A binder for the type II toxin-antitoxin system PemK/MazF family toxin from Sulfoacidibacillus ferrooxidans has to satisfy exposed strand edges that need backbone hydrogen bonds, while covering hydrophobic side chains bordered by charged ones. Every structure and binding effect described here is predicted by computation, not measured.

Target sequence: MAVEYRDRPNIKKARPVVVVSNERATDIDVIAVSVSSQLKRSEYDVSINYWKECGLSRPSIARTSKLISVSIEQLQTYLGELDASDLKRIIEKCRDVF

Starting binder, 75 residues: GEEEFAFIGMSLESIEKQFDSLFESGKVKDSEEAEKILKKEVEELKEAEKKGDKKEAIRLMVDLQFALLLLKEQQ

Predicted complex (target, then binder):
């Protein structure tokens, strides 16, 4: 099956993130937004409307106030497809943080 | 411990379909060099997926996802 690294059982739980930058040729780190199943607490928490479709087990938000630096080596799995409308709203809010 | 992350983003299939549409519409043709680079990266993504090279596939998916966002903003 061509999607083995999606839907793979994992005995060690990996933290879900949405990547919001690219990788430059000599830079192995990207900027990611932390995903949480906690309730929305501020205007910077963006609801992931299609959370089931991307493989999340609970309604979740992207906390755009918590940007983290992540290396490609730390991106161990592809959890699932983020709906384009959710990605757009997350990216737009990331721009508003500044 | 070692910290692991799970990427949530565009699928390989969505990336392929959207770039195919952009290449056919000619919206990338303003720069022949840019179109060539993007086509090469899409082919590299297909090859990485075929080889089971998860790290390279995720890296290319991240890069191509961002390129699509930039190109759509030109519309």
């Amino acid at each position: 099956m061509a999607v083995e690294y999606r839907d793979r059982p994992n005995i060690k739980k990996a933290r879900p993130v949405v990547v919001v930058s690219n990788e430059r040729a000599t830079d192995i780190d990207v900027i990611a937004v932390s995903v949480s199943s906690q309730l929305k607490r501020s205007e910077y928490d963006v609801s992931i409307n299609y959370w089931k479709e991307c493989g999340l087990s609970r309604p979740s938000i992207a906390r755009t106030s918590k940007l983290i630096s992540v290396s490609i080596e730390q991106l161990q799995t592809y959890l699932g497809e983020l709906d384009a409308s959710d990605l757009k709203r997350i990216i737009e809010k990331c721009r508003d943080v500044f | 411990g070692e910290e692991e992350f799970a990427f949530i983003g565009m699928s390989l299939e969505s990336i392929e379909k959207q770039f195919d549409s952009l290449f056919e519409s000619g919206k990338v043709k303003d720069s022949e060099e840019a179109e060539k680079i993007l086509k090469k990266e899409v082919e590299e993504l297909k090859e990485a997926e075929k080889k089971g090279d998860k790290k390279e596939a995720i890296r290319l998916m991240v890069d191509l996802q961002f390129a699509l966002l930039l190109l759509k903003e030109q519309q």

The binder's strand, residues 4 to 8, pairs with target R15 and V17 on one side and Q74 to L79 on the other, and its third helix covers the adjoining surface. Mutations are always in the binder. Each variant is made from and compared with the reference, the best design so far, initially the starting binder.

Variant 1, F7D with D63I, gives a large predicted loss. It has no reliable bound model, so its new contacts are unknown. In the reference, binder F7 lies against target V19 and Y78, a nonpolar setting likely to penalize aspartate. D63I also removes a hydrogen bond to the backbone of target E23, and either mutation could be responsible.

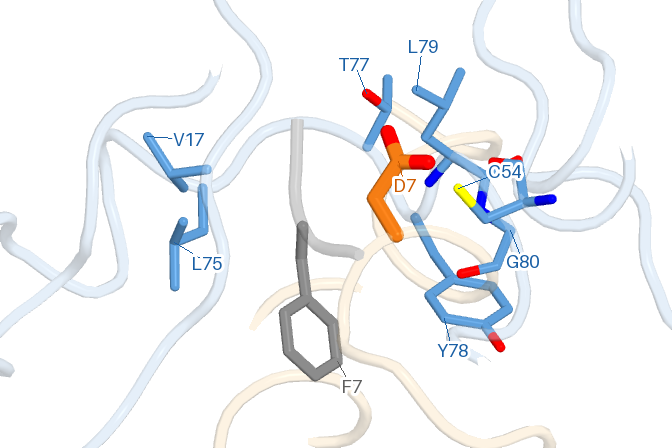
F7D near target V17, L75 and Y78, overlaid on the reference pose, with the old side chain gray, the new one orange and target residues blue. The close-ups each come from a single predicted structure, whose polar contacts are dashed; the text goes by what most predictions agree on, which may be fewer bonds.

Variant 2 combines I8V and S11I, and predicted affinity decreases sharply, again without a dependable pose. Valine may underfill the space that binder I8 occupies among target C54, L56, L79 and L82. Isoleucine lacks the hydroxyl with which binder S11 can hydrogen-bond to target E81.

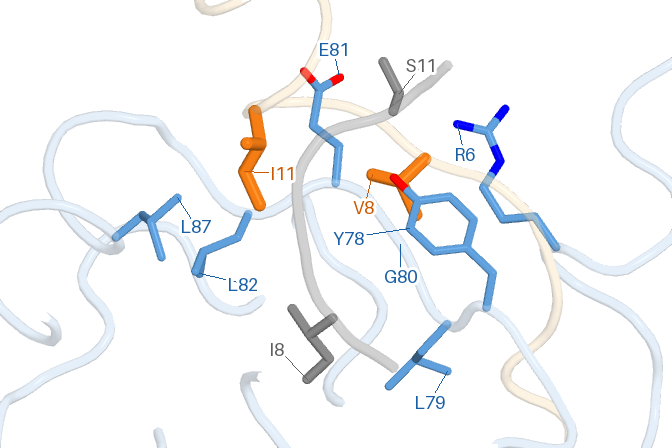
I8V and S11I overlaid on the reference pose, near target Y78, L79, E81 and L82.

With E3T and S11I, variant 3 shows a large predicted loss, and its placement is uncertain. Threonine cannot reproduce the salt bridge from binder E3 to target R15. S11I is shared with variant 2, which casts suspicion on it without isolating it.

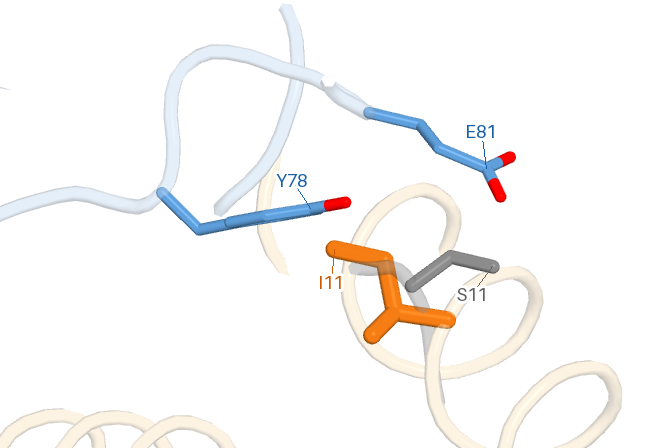
S11I overlaid on the reference pose, beside target Y78 and E81.

Variant 4 carries E3K and E4I and leaves predicted affinity essentially unchanged. Binder K3 puts a like charge near target R15 but makes a backbone hydrogen bond with target Q74, while binder I4 keeps the glutamate's packing and strand pairing. The salt bridge appears dispensable, which points further toward S11I in variant 3.

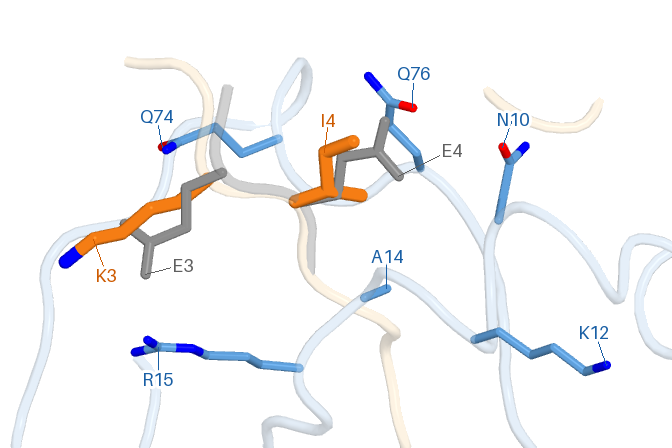
E3K and E4I near target A14, R15, Q74 and Q76.

In variant 5, L22V and F66L, predicted affinity increases. Binder F66 touched target S21 and N22, whereas the smaller, more flexible leucine also reaches V19 and V20. Binder M10 gains target L87, while binder R59 loses its salt bridge to target E23. A closer fit at 66 is a plausible cause, though position 22, which makes no lasting target contact, could act through the fold. Both mutations enter the reference.

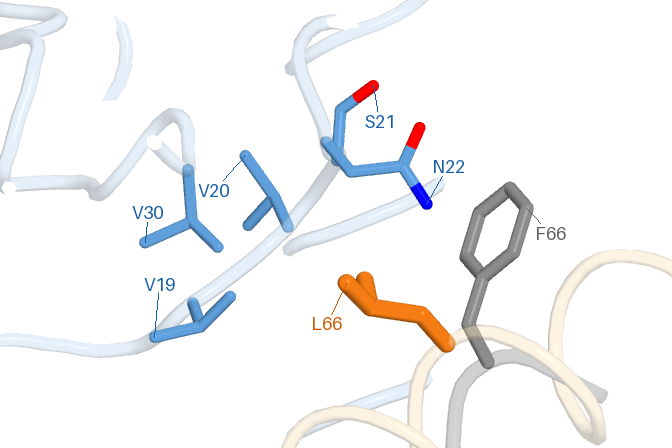
F66L beside target V19, V20, S21 and N22.

Variant 6 pairs A57S with M61F, for a large predicted loss. Binder M61 rested on target Y78, but phenylalanine finds no stable contact, and binder I58 loses Y78 too. The rigid ring may fit poorly where methionine could bend. Position 57 stays off the target, although serine could weaken the helix.

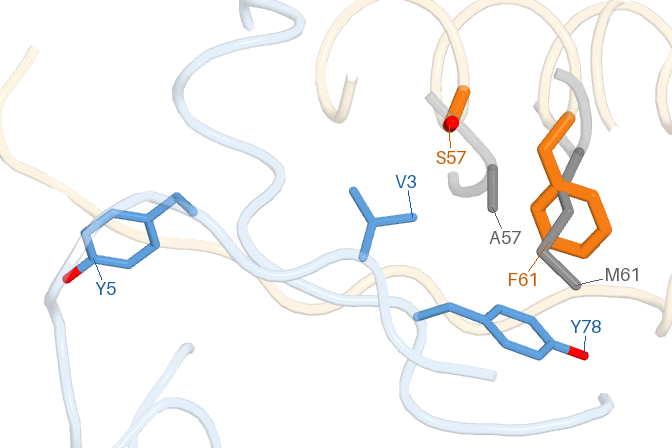
M61F and A57S with target V3, Y5 and Y78.

A48V and E73M, in variant 7, are neutral for predicted affinity. Position 48 is away from the interface. Binder M73 trades the glutamate's salt bridge with target R95 for packing against the same arginine, so charge pairing seems optional here.

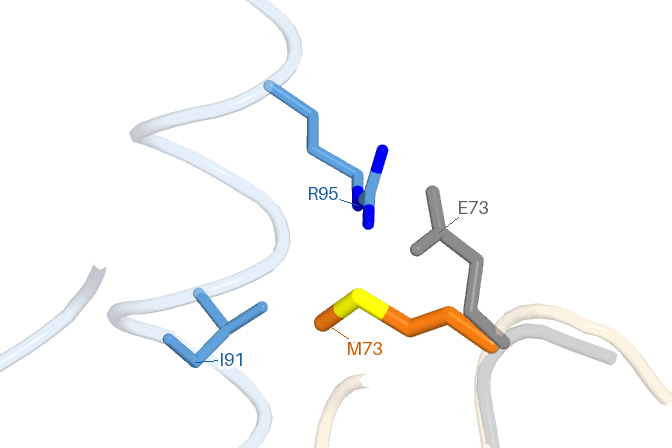
E73M near target I91 and R95.

Variant 8, L12I with L70G, yields no appreciable predicted change. Binder L12 only grazed target M1, and isoleucine loses that touch. Binder L70 had no persistent contact, and glycine merely brushes target N22. Both positions appear peripheral.

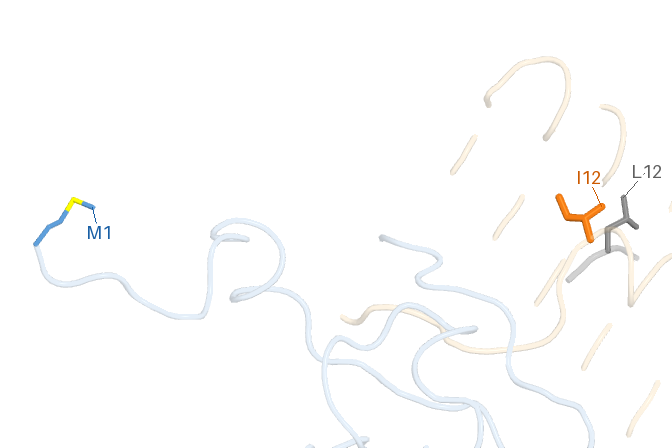
L12I near target M1.

For variant 9, F7Y and L66M, predicted affinity decreases. Binder Y7 retains the phenylalanine's contacts but may pay for bringing a hydroxyl into nonpolar surroundings. Binder M66 leaves target V19, S21 and N22, keeps V20 and reaches I91. The two effects cannot be separated.

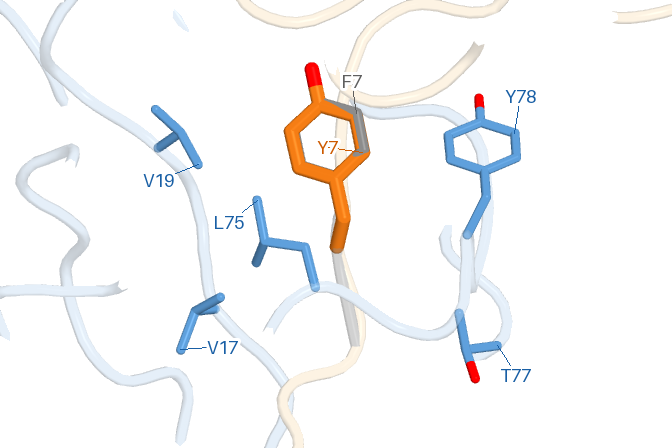
F7Y among target V17, V19, L75, T77 and Y78.

Variant 10 introduces F5W and F7M and gives a predicted loss. Binder W5 preserves the packing on target R15, V17, I68, V70 and Q74. Binder M7 keeps target Y78 but loses V19, suggesting that it fills the site less well than a ring, although tryptophan's bulk may also carry a cost.

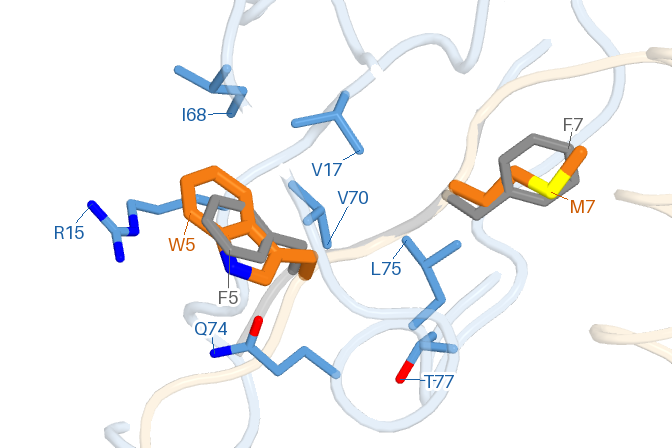
F5W and F7M near target R15, V17, I68, V70 and L75.

With F5Q and L69W in variant 11, predicted affinity falls steeply, and no trustworthy complex emerges. Glutamine would put an amide on the hydrophobic patch of target V17, I68 and V70. Tryptophan might crowd target L87 and I91, where binder L69 sat.

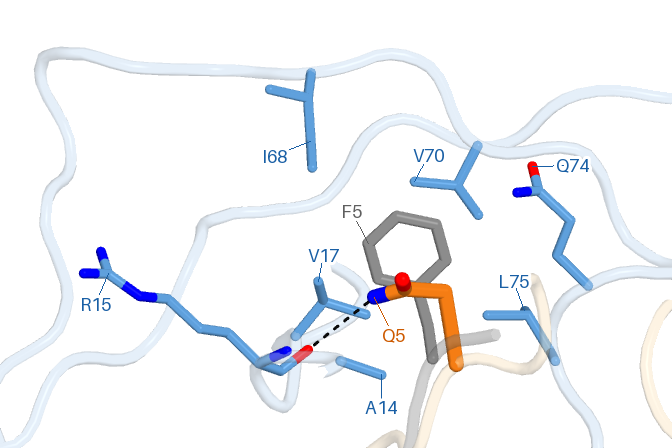
F5Q near target R15, V17, I68 and V70.

Variant 12 has A57L and L70F, and predicted affinity holds level. Binder L57 just skims target Y5, and binder F70 makes no lasting contact, so the added hydrophobic surface apparently finds little to cover.

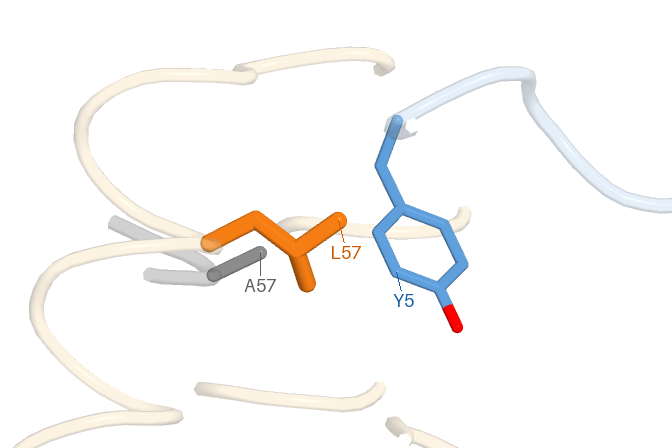
A57L near target Y5.

Variant 13, E4S with F7Q, produces a large predicted loss. Binder S4 keeps the glutamate's contacts. Binder Q7 maintains backbone pairing with target T77 and L79 but gives up packing on V19 and Y78, and binder I58 also loses Y78. Strand pairing alone seems insufficient at position 7.

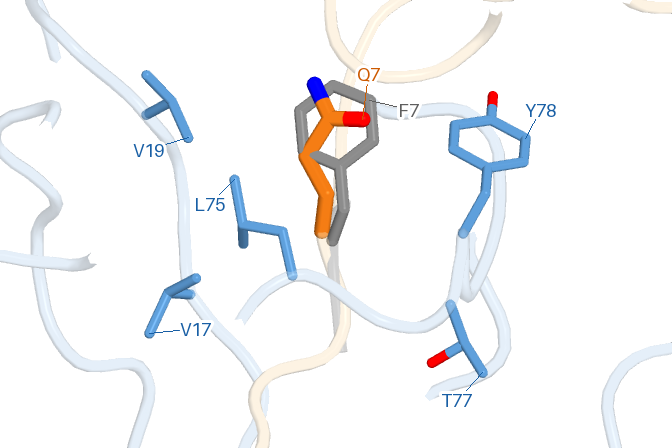
F7Q among target V17, V19, L75, T77 and Y78.

S11R and A57V make up variant 14, whose predicted affinity decreases greatly. Binder R11 touches target E81 but forms no salt bridge, and the serine's hydrogen bonds to target E81 and Y78 disappear. Binder V57 makes no stable contact. Together with the S11I variants, this suggests that the loop needs a small hydrogen-bonding residue.

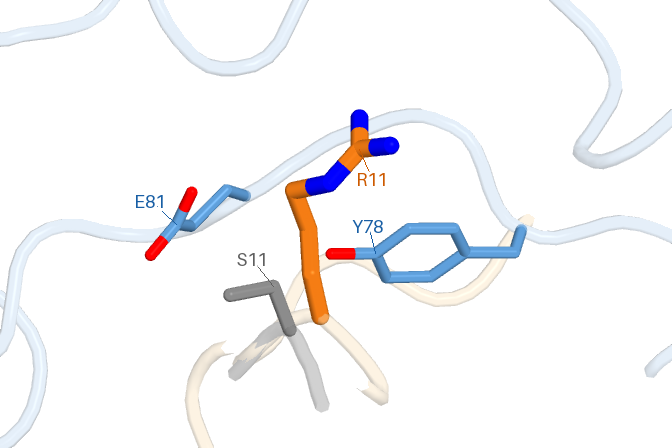
S11R beside target Y78 and E81.

Variant 15 combines D63N and L69Y, for a predicted gain. Binder D63 had no steady contact in the reference, whereas asparagine hydrogen-bonds to both the backbone and side chain of target E23, as a neutral donor can without charge repulsion. Binder Y69 keeps target I91 and exchanges L87 for K88, whose long side chain can lie against a ring. The binder's strand also gains packing on target V18 and L79. Either mutation may contribute, and both are carried into the reference.

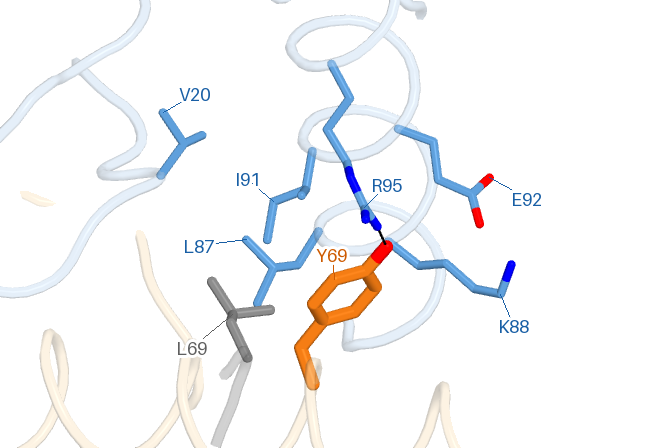
L69Y near target L87, K88, I91 and R95.

In variant 16, F7Y and Q65M bring a large predicted loss. Binder Y7 adds contacts with target L75 and T77, but binder M65 cannot make the glutamine's hydrogen bond to the backbone of target V19. Binder E4 also loses its pairing with target R15, so the extra packing may reflect a displaced strand.

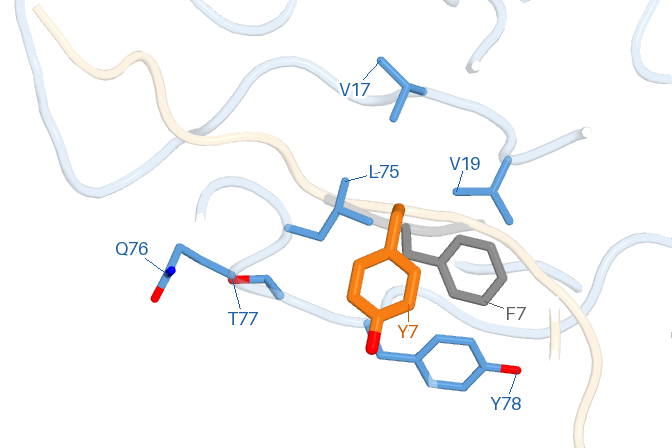
F7Y with target V17, V19 and L75 to Y78.

Variant 17 joins F7Y to E41K, and predicted affinity drops markedly. Binder Y7 keeps the old contacts, and position 41 does not engage the target. Elsewhere, binder Q65 loses its hydrogen bond to target V19, and binder I8 loses target V18. The tyrosine may be disturbing its neighbors.

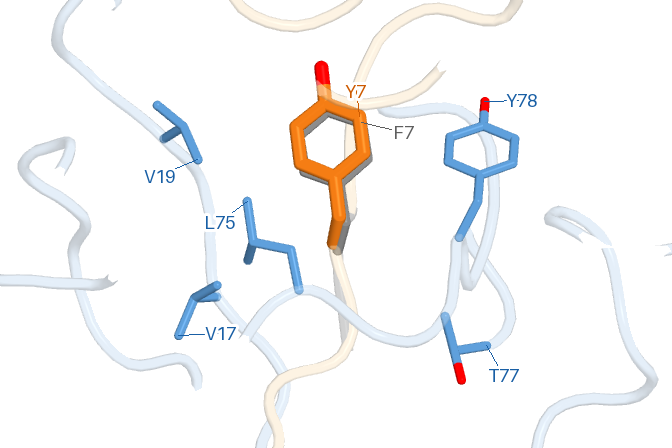
F7Y near target V19, L75 and Y78.

For variant 18, F7Y with R59N, the predicted loss is large. Contacts at position 7 are unchanged. Binder N59 retains target I72 but lacks the salt bridge to target E23 that arginine makes in the current reference. Variant 5 improved despite losing that bridge, so its absence may not be the main cause.

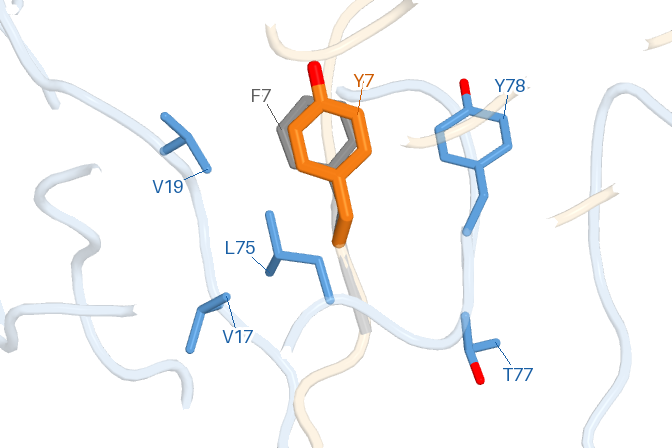
F7Y beside target V17, V19 and Y78.

Variant 19, F7Y with S14K, shows a strong decrease in predicted affinity. Binder K14 touches target E81 but loses the serine's hydrogen bond, and binder I8 again loses target V18. F7Y accompanies a predicted loss with every partner tried, which implicates its hydroxyl, although it is never tested alone and its own contacts do not explain the effect.

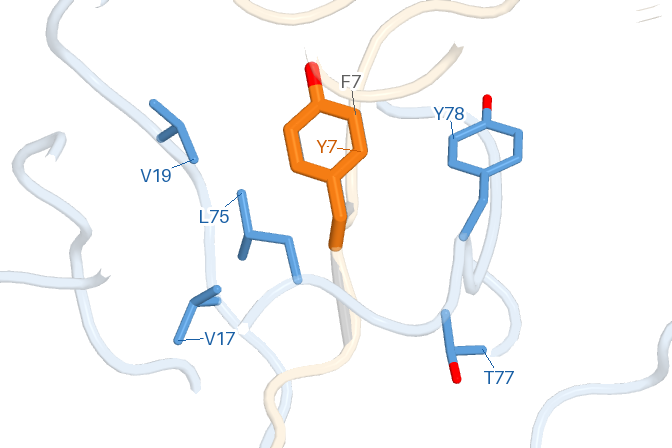
F7Y with target V19, T77 and Y78.

The best design overall is variant 15, which carries L22V, D63N, F66L and L69Y and has a confidently modelled interface and a large predicted gain over the start.

Final sequence: GEEEFAFIGMSLESIEKQFDSVFESGKVKDSEEAEKILKKEVEELKEAEKKGDKKEAIRLMVNLQLALYLLKEQQ

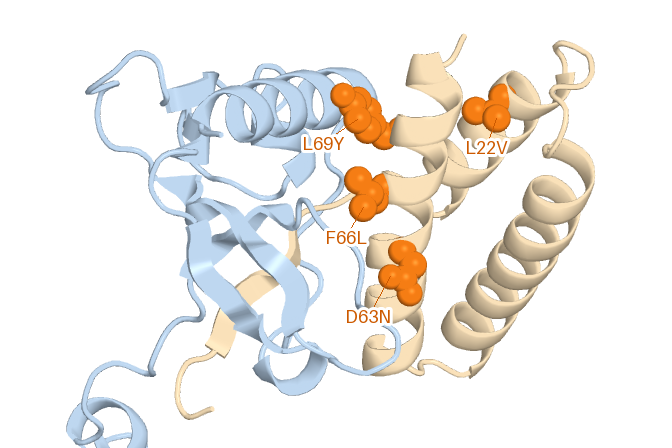
The final complex, with the target pale blue, the binder pale orange and the side chains that differ from the start as orange spheres.

The predictions favor a binder strand paired on both edges, with hydrophobic side chains at F5 against target V17, I68 and V70, at F7 against target V19 and Y78, and at I8 against target C54, L56, L79 and L82. Serines at binder positions 11 and 14 suit target E81. On the binder's helix, they favor flexible M61 against target Y78, a neutral donor at 63 for target E23, Q65 for the backbone of target V19, leucine at 66 by target S21 and N22, and tyrosine at 69 against target K88 and I91. Binder positions 3, 4, 70 and 73 appear more tolerant. Since all mutations come in pairs, these preferences are inferences, and the best supported are to avoid replacing F7, even with tyrosine, and to avoid bulky residues in place of S11.